Q: The target is a RimJ/RimL family protein N-acetyltransferase from Lishizhenia, possibly just one domain of it: MDYFNLSTARLNLRPMEKEDVNSWAEFFENNNSLHFLGIEACKTHKEMAEEWIEKQFPRYENENLGLLASIDKATGDIVGVCGIIPREINGKKEYELAYSVKPKYWQKGYASEMTACVKAYAQEKLDIDRIISIIHVDNHPSKKVAQKNGMESTEQTTYLNMPVEVFALGLK

The starting binder is a 115-residue nanobody: QVQLVESGGALVQPGGSLRLSCAASGFKHKPIIMRWYRQAPGKEREWVAGMFVKRGSTSYEDSVKGRFTISRDDARNTVYLQMNSLKPEDTAVYYCNVFSRRSYWGQGTQVTVSS

A model of the two together, with the target as the first chain:
Amino acid sequence: MDYFNLSTARLNLRPMEKEDVNSWAEFFENNNSLHFLGIEACKTHKEMAEEWIEKQFPRYENENLGLLASIDKATGDIVGVCGIIPREINGKKEYELAYSVKPKYWQKGYASEMTACVKAYAQEKLDIDRIISIIHVDNHPSKKVAQKNGMESTEQTTYLNMPVEVFALGLK
Amino acid sequence: QVQLVESGGALVQPGGSLRLSCAASGFKHKPIIMRWYRQAPGKEREWVAGMFVKRGSTSYEDSVKGRFTISRDDARNTVYLQMNSLKPEDTAVYYCNVFSRRSYWGQGTQVTVSS
């Protein structure tokens, strides 16, 4: 199983690429969930997309992890991103299952499909105790995706100056 | 400009060995991931083996594990696939793939395993 070549029924997951910037910028358009991500309006959508993509290359190189582009097999379009991000949260090293879907693909089961795939990789190939997801307390759709993956809320804290819940799933 | 030049594909008897090569040049940013794929007639392209350049770790599709070895020569910027104990099921066009901020593909080299 190759982290950078995962697939589902509808999706191929691959590393994000520099050329993805225009497609990924669509995530920020007409998106009423951006405040759940701590995103400030001081940057253009393309600048935010470029920053997301550029952050992944060191993660791929140094950690063999990071956000993957989720590509619809039928159209070749980027539906969203999903992956495992190594992070330090409140002084602890954690592995975050992170996921975001473009607004035009909401309510079609894509978030659950891509996260189930990445969770299965983590369970089979990563030698770590758990995965987490950091979700704004008011982001109910995202919490449902985490719950559908068998994750449970373990604490409420502040992250990026927002009230968040830390969902977790034990892997051992 | 990036170029991937594959070689080493041949006709070989079952149980035989081949080494495929992929010479890579013209990268602006260092390669991060080097991989081999294959495509048998009438089938989708499938991943065979991969290598992470910085850490050197390797991974293999289950059907080739123990028979195939991916390796790299930094001095020549070349990735290899050593294929041992070849079977008729290994017959395919083999493709080199290199990721460096985007994905690059070679042209493919034909491997045929037949008596």

With each chain numbered sequentially rather than by an antibody scheme, where is the site?

A: It spans the target's loop residues Asp2, Phe4, Asn5, Pro15, Met16, Glu17 and Asn64, and its helical residues Lys18, Glu19, Glu54, Phe57, Tyr60, Glu61, Asn62 and Glu63. Nothing here is measured in a lab: structures and outcomes alike are computed. Each round swaps binder residues in the baseline, the best design so far.

Q: Which direction does binding move with Arg55→Trp?

A: Downward, by prediction. In CDR2, Arg55 only grazes the target's Glu61, Asn62, Glu63 and Asn64, and the Trp variant has no reliable pose. This polar, acidic patch probably suits a flexible positive side chain better than a bulky ring.

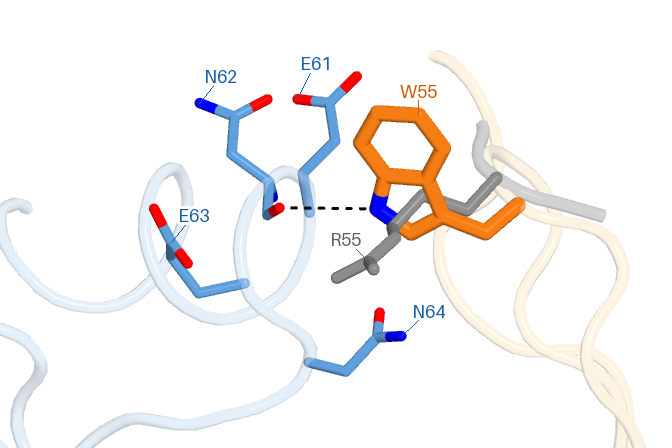
Arg55→Trp beside target Glu61, Asn62, Glu63 and Asn64, with the old side chain gray, the new one orange and target residues blue. Throughout, dashed lines are the polar contacts of just the one model drawn; the text counts only contacts that most of the models share.

Q: What's the binding verdict on Arg35→Lys/Phe99→Arg?

A: Unfavorable: much weaker predicted binding. Arg35 in CDR1 hydrogen-bonds to the backbone of target Phe4, while Phe99 in CDR3 rests against target Pro15, Phe57 and Tyr60. The variant cannot be placed with confidence. A charge among those rings could be costly, but either swap may be responsible.

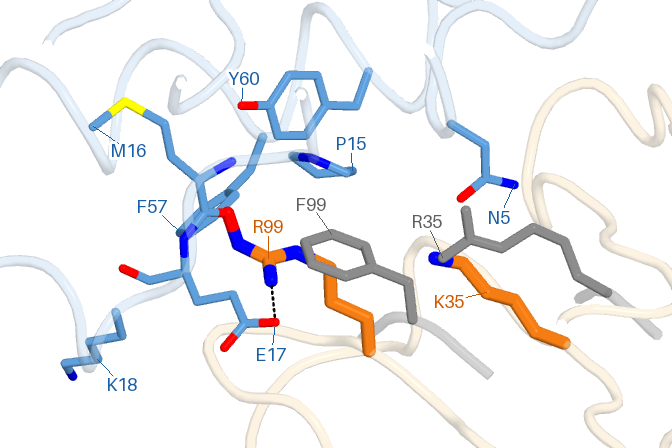
Arg35→Lys/Phe99→Arg with target Asn5, Pro15, Phe57 and Tyr60.

Q: If the binder carried Ile33→Val, would its binding get stronger?

A: No, it is predicted to weaken sharply. Ile33 in CDR1 lies against target Phe4, and with Val no dependable pose emerges. Val is just one carbon smaller, so this contact seems sensitive to reach.

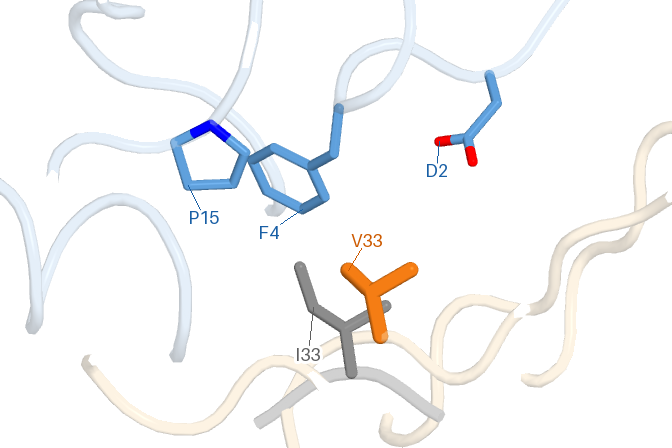
Ile33→Val with target Asp2, Phe4 and Pro15.

Q: Evaluate Phe52→Pro/Phe99→Arg: better binder, worse binder, or equivalent?

A: A far worse binder, as modelled. Phe52 in CDR2 leans on target Phe4 and Asn64, so the pair removes rings from two contact patches, and the pose becomes uncertain. Proline may also distort the backbone, though the two effects cannot be separated.

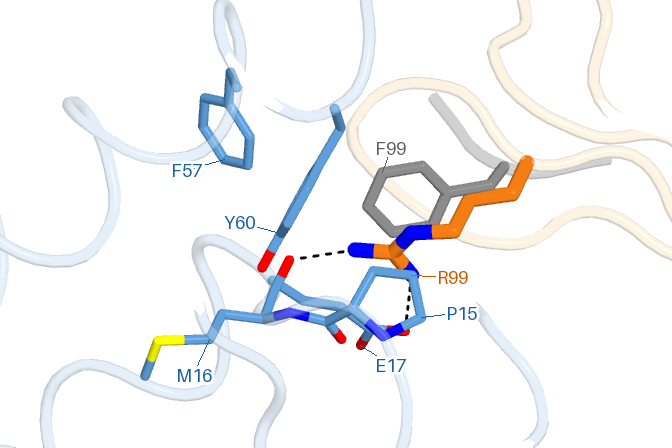
Phe99→Arg with target Pro15, Met16, Glu17, Phe57 and Tyr60.

Q: Which way does binding go with Ile32→Tyr?

A: Steeply downward in the prediction. Ile32 in CDR1 nestles against Tyr60 and Glu61 on a target helix, whereas the Tyr variant finds no convincing placement. The larger ring may not fit there.

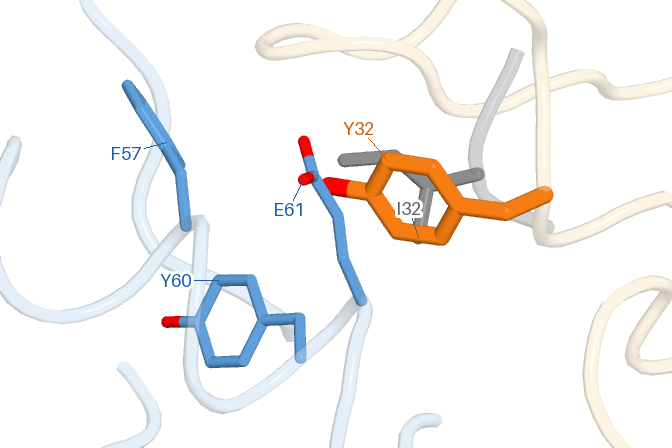
Ile32→Tyr with target Phe57, Tyr60 and Glu61.

Q: What's the verdict on Ile32→Phe/Arg35→Gln?

A: Unfavorable: binding is expected to be far weaker, and the pose is unresolved. Another ring replaces Ile32 beside target Tyr60 and Glu61, while the shorter, neutral Gln may miss Arg35's bond to the target's Phe4 backbone. Crowding would fit the Tyr result, but neither swap is isolated.

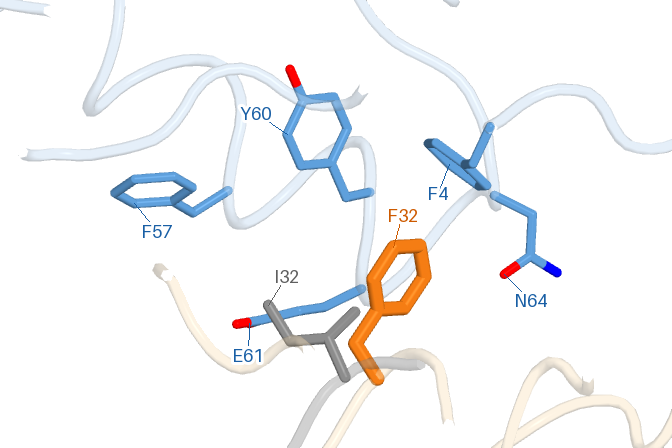
Ile32→Phe with target Phe4, Phe57, Tyr60, Glu61 and Asn64.

Q: Would Arg101→Tyr/Arg102→Thr strengthen binding?

A: No, predicted binding weakens. In CDR3, Arg101 forms a salt bridge with target Glu54, touches Phe57 and Lys18, and bonds backbone to backbone with Lys18, despite their like charges. Arg102 lies along target Glu17 and Glu19, forming a salt bridge with the latter. The variant has no trustworthy pose, perhaps because both positive charges leave an acidic surface.

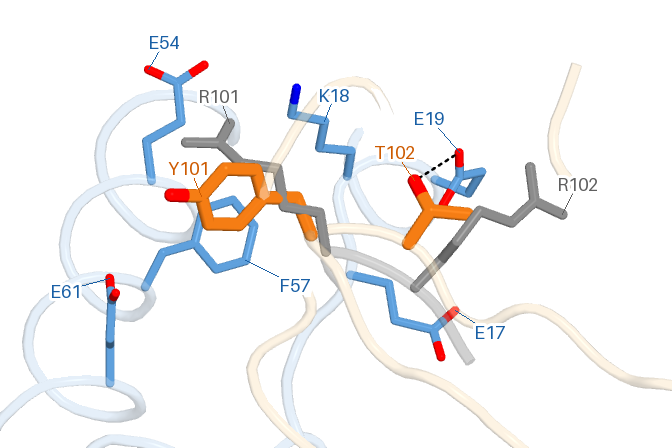
Arg101→Tyr/Arg102→Thr with target Glu17, Lys18, Glu19, Glu54 and Phe57.

Q: Is Ile33→Met/Arg55→Lys better, worse, or equivalent?

A: A far better binder by prediction, and both swaps enter the baseline. Met33 keeps the contact with target Phe4, and Lys55 hydrogen-bonds to the backbone of target Asn62, which Arg only brushed. Binder Ile32 also gains target Phe57, while Arg101 stops packing against target Lys18. A closer fit at either swapped position could contribute.

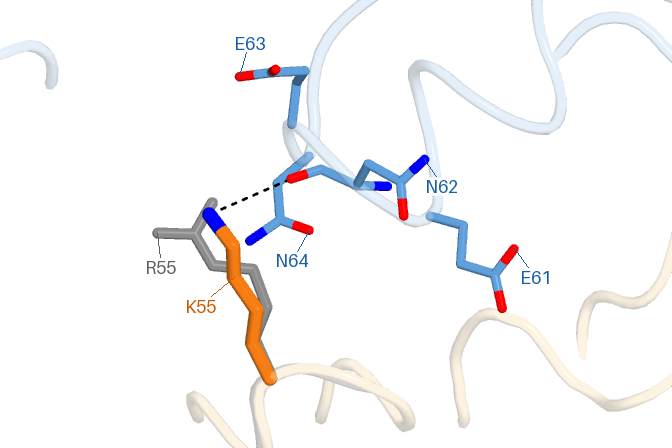
Arg55→Lys with target Glu61, Asn62, Glu63 and Asn64.

Q: Where does Met33→Leu take binding?

A: Downward, as computed. Leu still meets target Phe4, and binder Ser103 gains a hydrogen bond to target Glu17, so the contacts don't explain the drop. Met's long, unbranched chain may simply settle against the ring better than branched ones do.

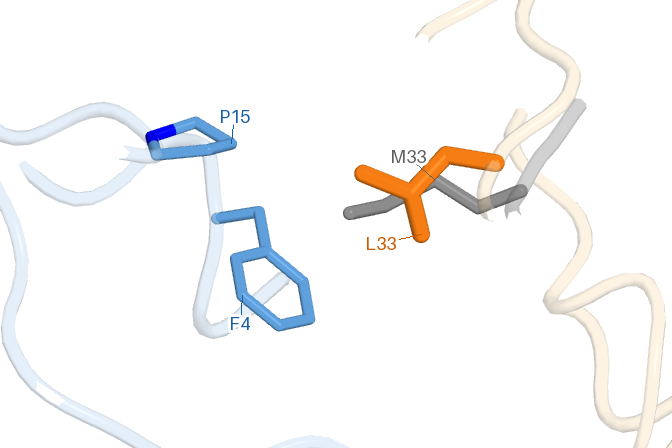
Met33→Leu with target Phe4 and Pro15.

Q: What's the binding verdict on Ile32→Asn?

A: Unfavorable: a large predicted loss. Ile32 now touches target Phe57, Tyr60 and Glu61, and the Asn variant has no settled pose. Asn is similar in size but polar, so this spot appears to need a greasy side chain as well as a compact one.

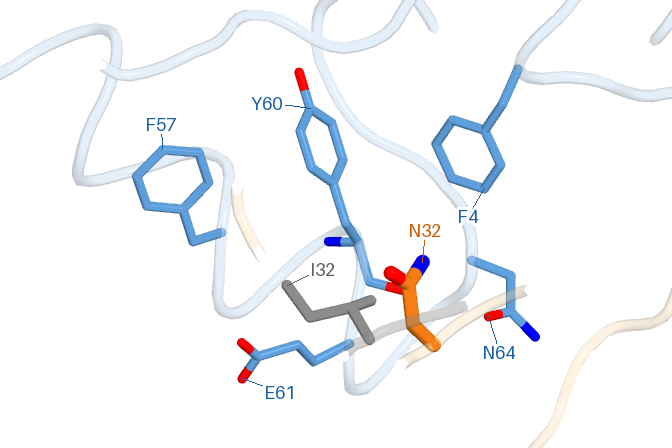
Ile32→Asn with target Phe4, Phe57, Tyr60, Glu61 and Asn64.

Q: If the binder carried Phe52→Trp, would it bind more strongly?

A: No, it is expected to bind far more weakly. Trp keeps Phe's contacts with target Phe4 and Asn64 and adds a hydrogen bond to Asn64, while binder Tyr37 bonds to target Asn5. Those gains don't account for the result, though the larger ring might strain the fit.

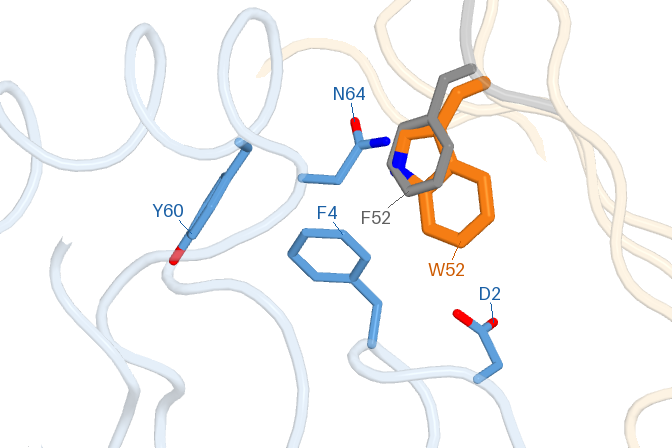
Phe52→Trp with target Asp2, Phe4, Tyr60 and Asn64.

Q: Evaluate Met33→Leu/Phe99→Lys: better, worse, or equivalent?

A: Far worse in the model, with no credible pose. Leu, replacing Met against target Phe4, already costs something alone. The steeper fall here suggests a further penalty for putting charged Lys where Phe99 meets target Pro15, Phe57 and Tyr60.

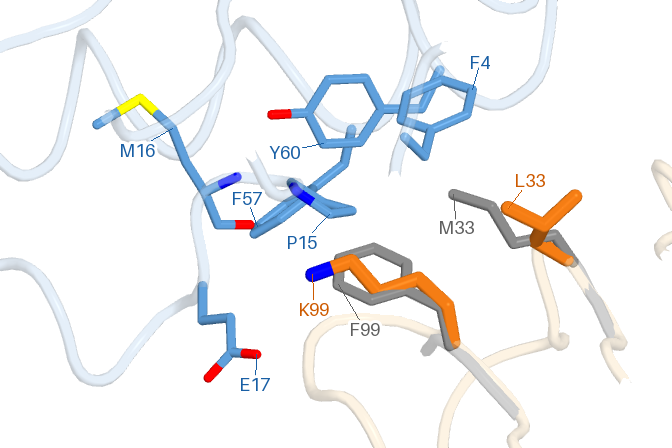
Met33→Leu/Phe99→Lys laid onto the earlier design's pose, with target Phe4, Pro15, Phe57 and Tyr60.

Q: Which direction does binding move with Phe99→Ser?

A: Sharply downward, by prediction, and the pose is lost to uncertainty. Small, polar Ser presumably cannot cover target Pro15, Phe57 and Tyr60 as Phe does. Since the swap comes alone, it shows that losing this ring is enough for a large predicted drop.

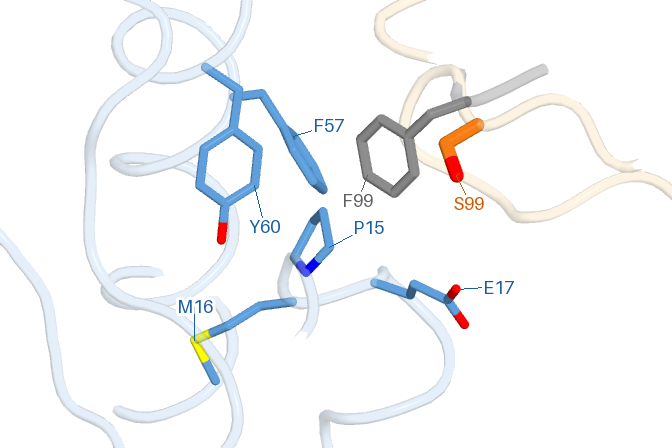
Phe99→Ser with target Pro15, Met16, Glu17, Phe57 and Tyr60.

Q: What's the verdict on Phe52→Met?

A: Favorable: stronger predicted binding, so Met52 joins the baseline. It touches target Phe4 and Asn64 just as Phe does. In the binder's framework, Tyr37 gains a hydrogen bond to target Asn5 and Trp47 loses one to target Asp2. The Tyr37 bond also appears with Trp52, so a slim, flexible side chain fitting more easily is the likelier explanation.

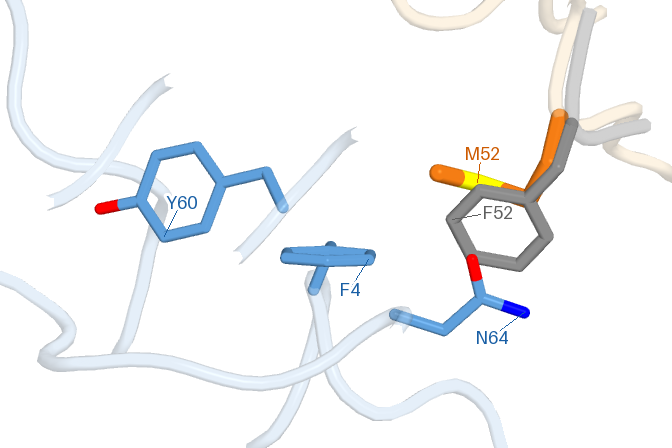
Phe52→Met with target Phe4, Tyr60 and Asn64.

Q: Would binding get stronger with Lys54→Phe/Phe99→Trp?

A: No, the model has it weakening greatly, with no clear pose. Lys54 in CDR2 lies against target Glu61 and hydrogen-bonds to Asn62, a bond Phe's side chain cannot make. Trp99 stays aromatic but may be too large against target Pro15, Phe57 and Tyr60. Either could explain the loss.

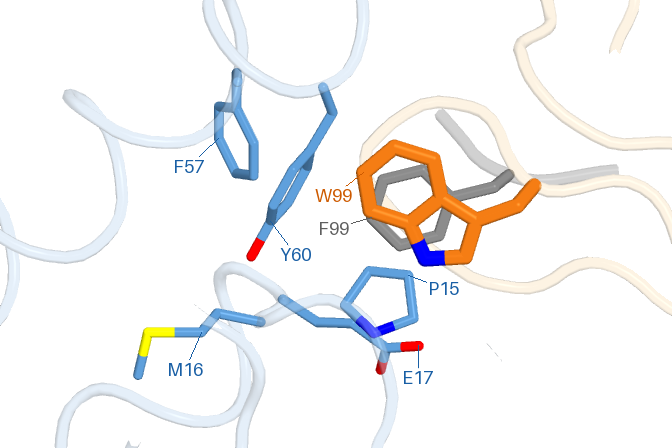
Phe99→Trp with target Pro15, Met16, Glu17, Phe57 and Tyr60.

Q: Is His29→Asp/Arg101→Gly a better binder, a worse one, or equivalent?

A: About equivalent as predicted, so the baseline stays. Position 29 in CDR1 has no steady target contact either way. Gly101 keeps the backbone bond to target Lys18 and sheds the like-charge pairing, but gives up target Glu54 and Phe57. Binder Arg102 shifts its packing from target Glu17 to Lys18, and Ser103 loses its backbone bond to Glu17. Arg101's side chain thus looks dispensable, at least alongside Asp29.

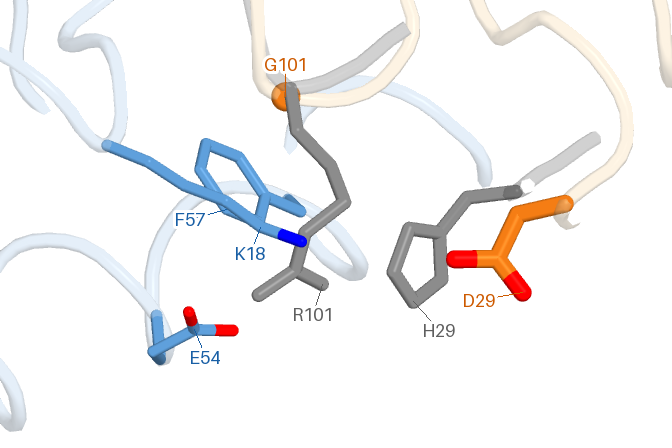
His29→Asp/Arg101→Gly with target Lys18, Glu54 and Phe57.

Q: Which way does Ser103→Glu move binding?

A: Downward, in the prediction. Ser103 in CDR3 hydrogen-bonds through its backbone to target Glu17, whereas Glu sets a negative charge beside that same acid. Repulsion is the likely cost, and binder Tyr37 also loses its bond to target Asn5.

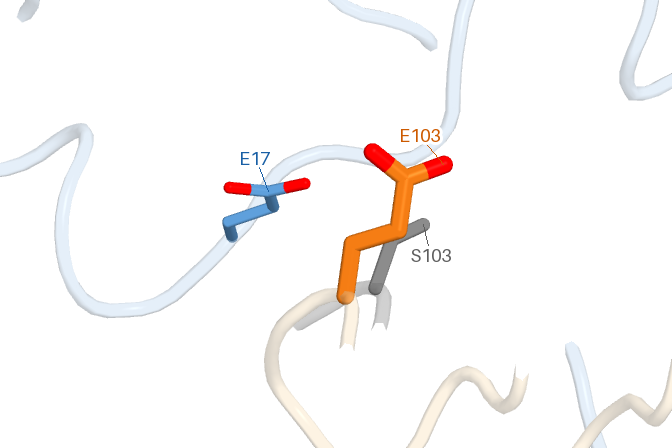
Ser103→Glu with target Glu17.

Q: Which design comes out best overall?

A: The one carrying Ile33→Met/Phe52→Met/Arg55→Lys. It is predicted to bind far better than the start, with a confidently modelled interface.

Its sequence is: QVQLVESGGALVQPGGSLRLSCAASGFKHKPIMMRWYRQAPGKEREWVAGMMVKKGSTSYEDSVKGRFTISRDDARNTVYLQMNSLKPEDTAVYYCNVFSRRSYWGQGTQVTVSS

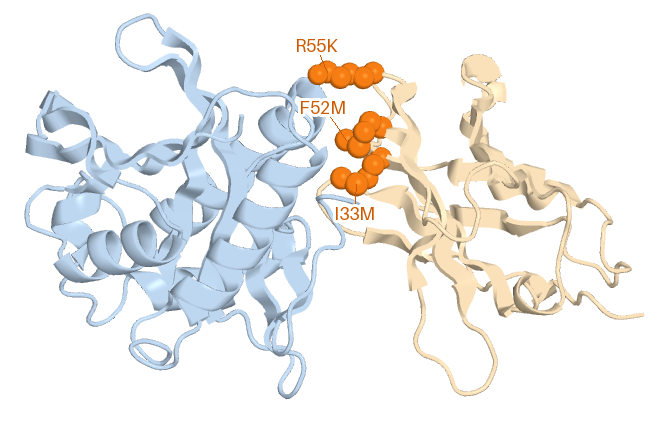
The whole final complex, with the target pale blue, the binder pale orange and the side chains that differ from the start as orange spheres.

Q: What does this target want from a binder?

A: The predictions favor closely fitted nonpolar side chains against its exposed rings. That means compact Ile32 against target Phe57, Tyr60 and Glu61, aromatic Phe99 against target Pro15, Phe57 and Tyr60, and flexible Met33 and Met52 against target Phe4.

Around that core, they favor positive or polar partners for an acidic rim. The binder's Lys54 and Lys55 bond to target Asn62, Arg102 pairs with target Glu19, and the backbones of 101 and 103 hold target Lys18 and Glu17. The individual worth of those charges is less certain, since their removal always comes with another swap or added bulk. Binder Tyr37, Trp47 and Ser57, never varied, complete the interface at target Asp2, Asn5 and Asn64.

The predictions disfavor Trp at 52 or 55, a ring or polar group at 32, Val or Leu at 33, loss of Phe99, and an acid at 103. Extra hydrogen bonds alone do not ensure stronger predicted binding, and side-chain size and shape appear to matter more.